Biochemist: This site on a bacterial sugar phosphate isomerase/epimerase mixes aromatic rings with amides and charges of both signs. How does a binder cover the greasy parts while compensating polar groups for the water they lose?

The target sequence is: MNRRRFLSASLMGASALGWSINAASPKAMFGSQLYGWGQYYQREGKDFNAHVNEVYSALRDMGYDYAEGSLDTHTPENNLREAERMQIKGLKPVSLYSGGSLHESGKATETVEKIVTASAVCAKAGFKIINCNPDALGRNKTDAELETQAKALELLGDGLRKLGLQLGIHHHTPEMANGAKEFHTNFRKTTPANVGFCYDVHWVFRGGVKPEDALKDYGPRIVSWHLRQSRSGIWWEDMDTGDINYAAIARHASQHGLAAKYTVELALEGGTKITRNAVENHRRSLDFVRKTFS

The starting minibinder, 85 residues long, is: YLGPISYFPEDEQDMQLFSLFKLHAGEFVEKQQKEIRAGRIRRVSQPSDAASRRELRSLRRQLRYFVRKYPAYAPLLEKHFAQLL

In silico complex, binder last:
Amino acid sequence: MNRRRFLSASLMGASALGWSINAASPKAMFGSQLYGWGQYYQREGKDFNAHVNEVYSALRDMGYDYAEGSLDTHTPENNLREAERMQIKGLKPVSLYSGGSLHESGKATETVEKIVTASAVCAKAGFKIINCNPDALGRNKTDAELETQAKALELLGDGLRKLGLQLGIHHHTPEMANGAKEFHTNFRKTTPANVGFCYDVHWVFRGGVKPEDALKDYGPRIVSWHLRQSRSGIWWEDMDTGDINYAAIARHASQHGLAAKYTVELALEGGTKITRNAVENHRRSLDFVRKTFS
Amino acid sequence: YLGPISYFPEDEQDMQLFSLFKLHAGEFVEKQQKEIRAGRIRRVSQPSDAASRRELRSLRRQLRYFVRKYPAYAPLLEKHFAQLL
């Protein structure tokens, strides 16, 4: 009687705890990728690096949780200083964007070493995610180059994981070319434990891959998102309705408990008309993505 | 090593061209730094062989393309890539 009652209570408690462990979706965090801010300052003829603290203040005032800048592999200590500048403004160190040559064995070894070394500083500073875009070559990579790259990505991801960081692979037009061969190889030739997905929804869309197909294939590997909208194929000044059905994507992400680090990236291209300044467009975009991905 | 630059192309073709230019310029500078350490040349912009001289001319043409297309950024570009000049 008493032994059975104790075991039943323990089992019921464990069942309740086990159920709660898998039921909750990750709490969403909303960030801003600094590339589009750089483009706004560039249109004004200003050096973006001289104005980064203004951007951090504006982002926190709007309610963004983080900013995603670039990983400094040349002077790793600068990553700590940049994290401190974000934190003074009330932003959290979450993710950094990186790249390098990974297609050739000697260069790949050097790139992996530089990123992991700099990332050890970033882990101490409180960053969680290192996003990486392998260098493009101006041509399709060969099968041997893609195999070398996949091995290098696996080593990079292992090195980062041992620091308590996640690797996210980012992509552009070169990865989506040739039937998305490089894009698919980066995931199919690596393990989910080491190589995550920085899902840039618009670059997948522009590459001719359906956003929902990339979700089906690699959704569970997502570590963070880059979010941009277009209308009639042209990058739009803010996050709103357009060519990409973000409501459907957000429903899928919620239903599957996908990673919830959402980085708004309001990049500009030649056809992009702006009617509002960077602050107004980022404020409107935060309101949209919070409503949509909540 | 050339380091980061605050230059944000808006044309998708120029994004790709600038990424390739940065890659090839960085590789050239790194190669020439090895030549300086070996005592074969004094400066990155003074290659000692015909192939390296052709490569430098190509990189200078690419830099001039960006300088001409984005005149407001010419001082930033020329300062950042000064080793090629």

Structural biologist: We can compare swaps, each made on the best design so far, the working design. All structures and outcomes here come from computation, not from measurement.

Biochemist: The first trial is Y7F, in the binder's opening loop. Y7 only grazes the target's Q42. What happens?

Structural biologist: Predicted affinity rises, and Y7F enters the working design. F7 grazes Q42 just as tyrosine does, so the contacts don't explain why removing the hydroxyl helps.

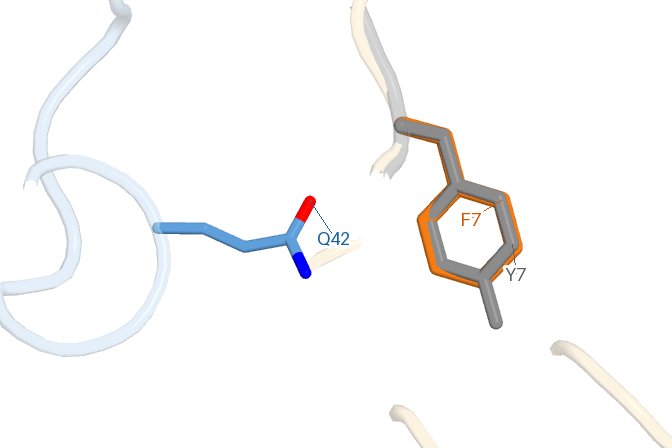
Y7F beside target Q42, with the old side chain in gray, the new one in orange and the target in blue. Dashes in these pictures mark polar contacts in a single prediction; the text follows the consensus of the predictions, so the two can differ.

Biochemist: Next door, F8 rests against the target's Y35, G38, Q39 and F48, and its backbone hydrogen-bonds to Q42. What about F8Y?

Structural biologist: Predicted affinity holds level, so F8 stays. Tyrosine keeps those contacts except F48, and its hydroxyl seems to add nothing useful.

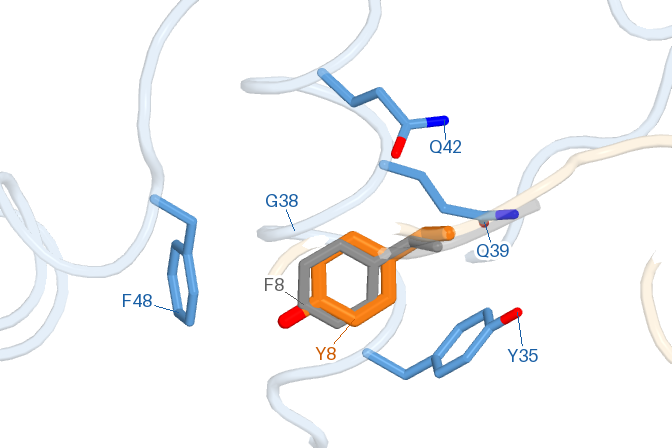
F8Y among target Y35, G38, Q39, Q42 and F48.

Biochemist: In the binder's first helix, M15 lies against the target's W235. How does M15Q fare?

Structural biologist: Predicted affinity falls, and methionine is retained. Q15 only skims target Y35, Q39 and L268, while binder E12 and L20 lose their packing against target W203 and L137, respectively. A nonpolar thioether probably suits the tryptophan ring better than an amide that prefers water.

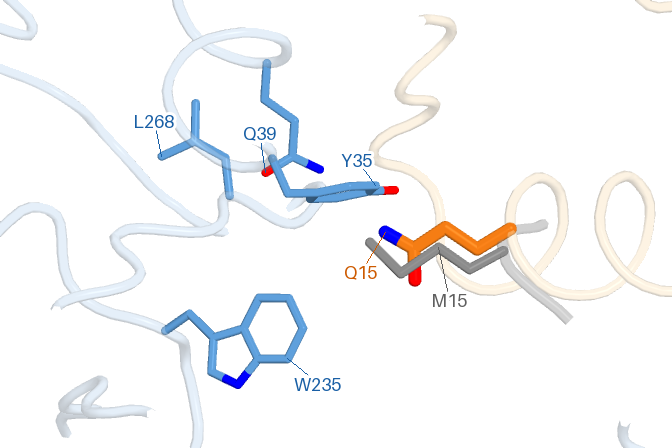
M15Q with target Y35, Q39, W235 and L268.

Biochemist: E30D shortens an acid farther along that helix, where E30 has no lasting contact with the target.

Structural biologist: That leaves predicted affinity about the same, and E30 remains. Aspartate finds no steady partner either, which presumably makes the swap neutral.

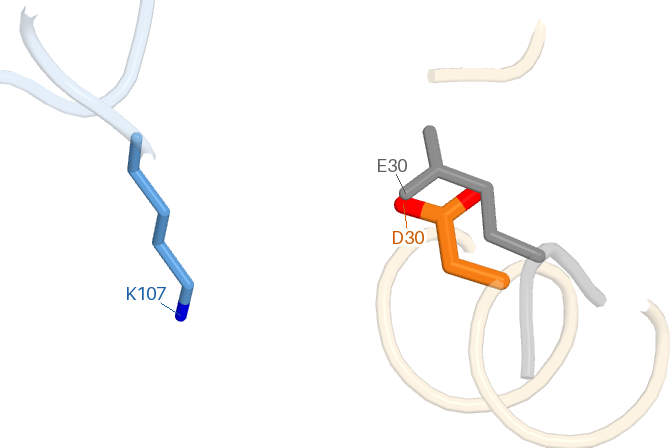
E30D shown with target K107.

Biochemist: Now F8V/L23R. The loop's F8 sits against the target patch around Y35, while L23, in the first helix, just brushes target S101, D135, A136 and L137.

Structural biologist: Together they raise predicted affinity, and both carry forward. V8 keeps Y35, G38, Q39 and the backbone bond to Q42, but not F48. R23 lies against target G99 and G100 and forms a salt bridge with D135.

The binder also shifts. Its P4 meets target N49, its S6 trades N49 for D47, its P9 loses a backbone bond to Y35, and its L20 leaves L137. Arginine plausibly suits a spot where glycines leave room beside an acid, but neither swap can be credited alone.

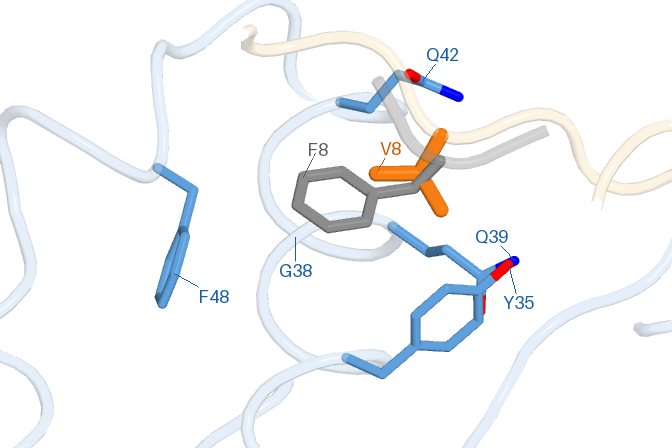
F8V with target Y35, G38, Q39, Q42 and F48.

Biochemist: F7G removes the loop ring that lightly touches target Q42. What follows?

Structural biologist: A steep fall in predicted affinity, so F7 stays. G7 makes a backbone hydrogen bond to Q42 and binder P9 regains target Y35, but the binder moves, and its P4 and S6 lose N49 and D47. The ring may help hold the loop in shape, whereas glycine lets it flex.

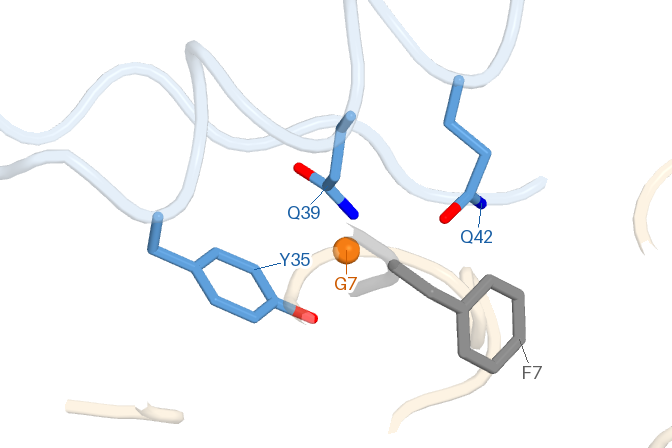
F7G near target Y35, Q39 and Q42, with the old binder overlaid on the new pose.

Biochemist: E27, in the first helix, forms a salt bridge with the target's K107. What does E27D do?

Structural biologist: It lifts predicted affinity and joins the working design. D27 pairs with target K114 instead, and binder Q16 gains contact with target H172. Since the charge is unchanged, the shorter reach probably seats the helix better.

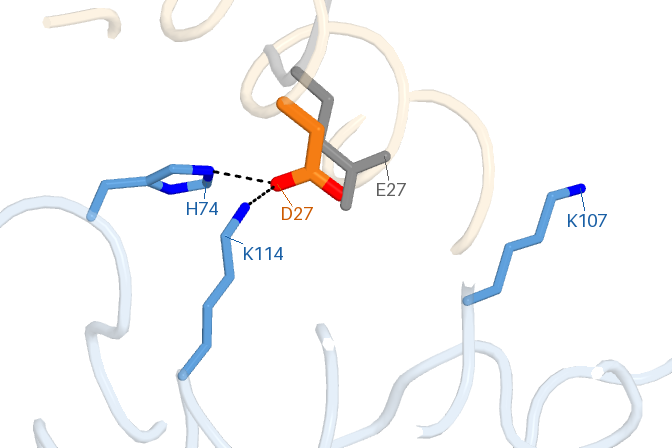
E27D with target H74, K107 and K114.

Biochemist: Its neighbour G26 scarcely reaches the target's H74. And G26T?

Structural biologist: Predicted affinity hardly moves, so glycine is kept. Threonine does settle against H74, but the added contact apparently brings no net benefit.

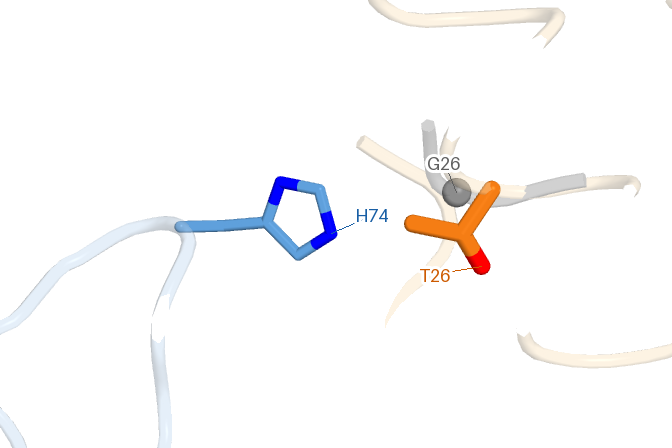
G26T beside target H74.

Biochemist: L20K/D27Q changes two positions in that helix. L20 leans on target D135, and D27 has its salt bridge to K114.

Structural biologist: With this pair predicted affinity falls, and neither is adopted. K20 still touches D135 and hydrogen-bonds to the backbone of target A136, while Q27 merely brushes H74 and K114. Binder P9 regains its bond to target Y35, but E10 loses its backbone bond to target G270, and E12 and M15 draw away from target E269. Losing the salt bridge may be the cost, though this trial can't separate the swaps.

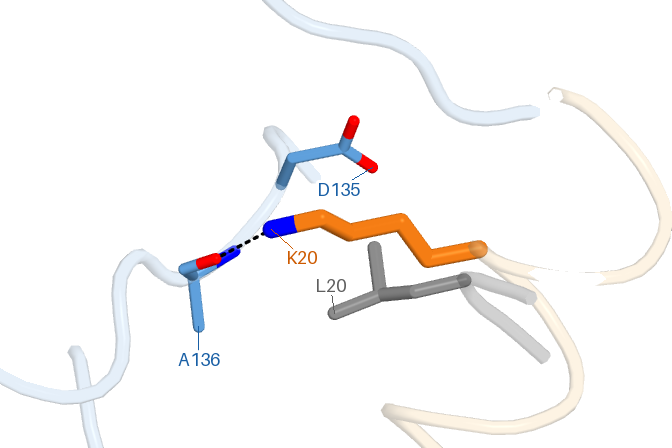
L20K with target D135 and A136.

Biochemist: What about L20Q alone, replacing the same leucine against D135?

Structural biologist: Predicted affinity rises, and the working design takes Q20. It keeps the D135 contact and bonds to the A136 backbone. Binder P9 and Q16 gain hydrogen bonds to target Y35 and N133, respectively, although E10 loses its bond to G270. An amide likely suits this polar loop better than leucine. Lysine makes the same local contacts, so the previous fall could reflect either its charge or D27Q.

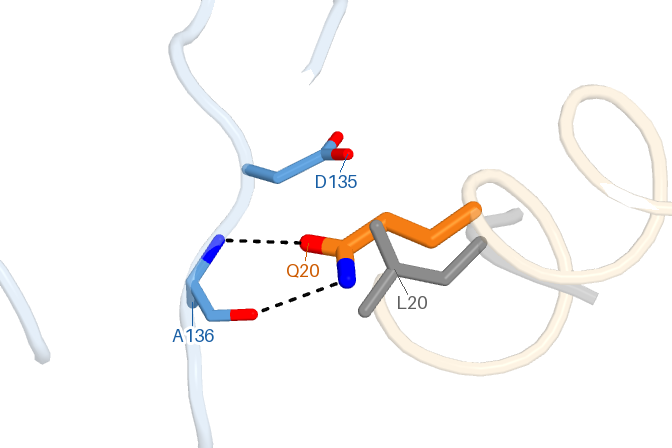
L20Q with target D135 and A136.

Biochemist: By now, binder E30 touches target H74 and forms a salt bridge with K114. How does E30M turn out?

Structural biologist: There is no real change in predicted affinity, and E30 stays. Methionine keeps H74 without the bridge, suggesting that this charge pair adds little or that nonpolar contact compensates.

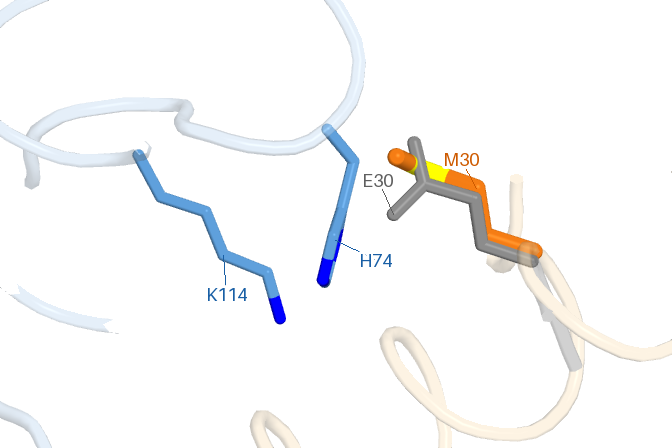
E30M with target H74 and K114.

Biochemist: Back in the loop, V8 touches target Y35, G38 and Q39, with its backbone bonded to Q42. What comes of V8M?

Structural biologist: Much the same predicted affinity, so valine remains. Methionine preserves those contacts, and binder S6 adds a hydrogen bond to the backbone of target F48. Taken with F8Y, this suggests a tolerant position, perhaps because the Q42 bond needs no particular side chain.

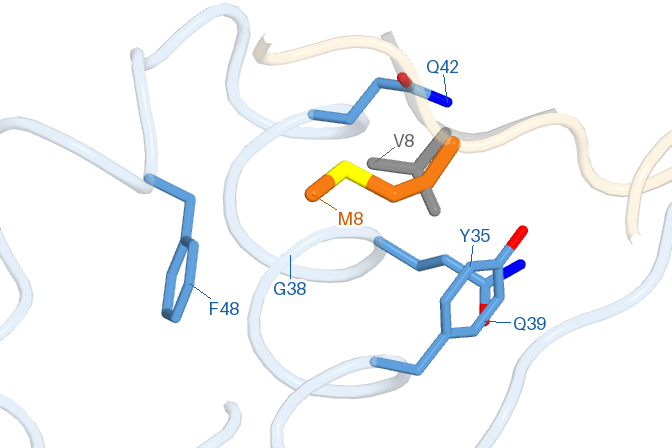
V8M among target Y35, G38, Q39, Q42 and F48.

Biochemist: P4K puts a charge earlier in the loop, where proline rests on the target's N49.

Structural biologist: Predicted affinity is essentially unchanged, and P4 is retained. Lysine rests on N49 too, and its charge appears to find no steady partner.

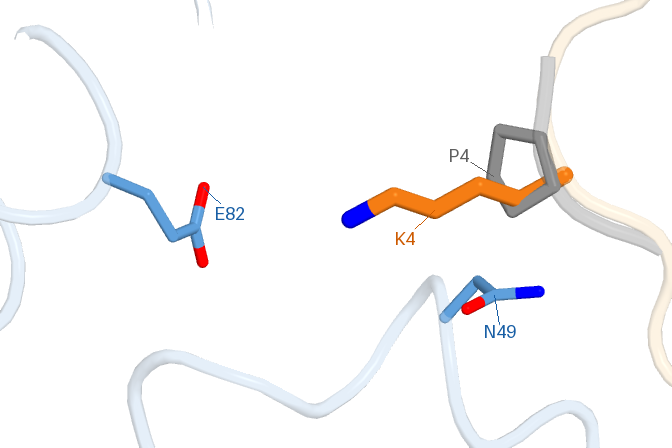
P4K with target N49 and E82.

Biochemist: And P9L/R23S? The loop's P9 makes backbone hydrogen bonds to target Y35 and Q39, while the helix's R23 covers G99 and G100 and pairs with D135.

Structural biologist: Predicted affinity falls sharply, and both swaps are dropped. The binder can't be placed reliably, so there are no new contacts to describe. Losing proline's rigidity, arginine's salt bridge or both could be responsible.

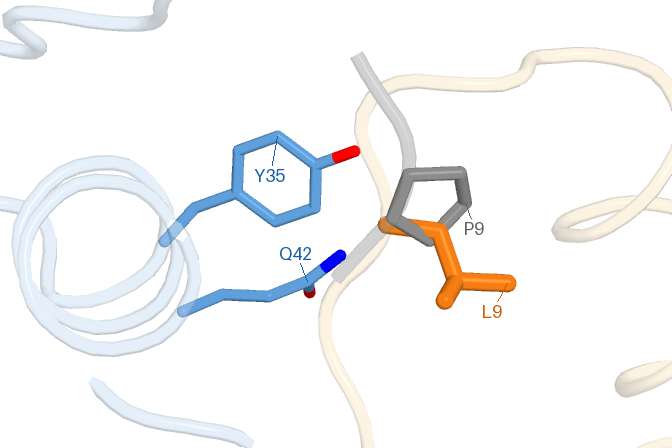
P9L with target Y35 and Q42.

Biochemist: Which design comes out best overall?

Structural biologist: The one carrying Y7F/F8V/L20Q/L23R/E27D. Its predicted affinity is far above the start's, and its interface is modelled with confidence.

Its sequence is: YLGPISFVPEDEQDMQLFSQFKRHAGDFVEKQQKEIRAGRIRRVSQPSDAASRRELRSLRRQLRYFVRKYPAYAPLLEKHFAQLL

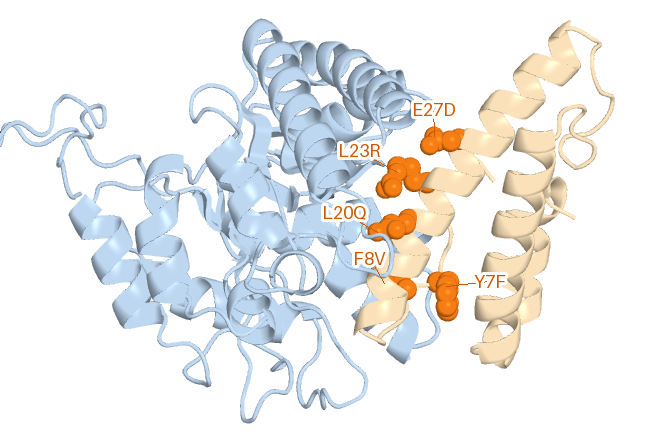
The final complex, with the target in pale blue, the binder in pale orange and the side chains changed by Y7F/F8V/L20Q/L23R/E27D as orange spheres.

Biochemist: So what does this target want from a binder?

Structural biologist: The predictions favor a loop with phenylalanine at 7, and with V8 and P9 offering their backbone to the target's Y35, Q39 and Q42. Binder E10 and E12 pair with target R43 and R206, though no swap tests them.

Along the first helix, they favor nonpolar M15 against target W235, a neutral amide at 20 beside D135 and A136, and a short acid at 27 near K114. Arginine at 23 complements D135, although it is only ever changed alongside another swap. Binder positions 4, 8, 26 and 30 show some latitude.

They argue against glycine at 7, glutamine at 15, and the pairs L20K/D27Q and P9L/R23S, each of which removes a side chain that meets an opposite charge on the target.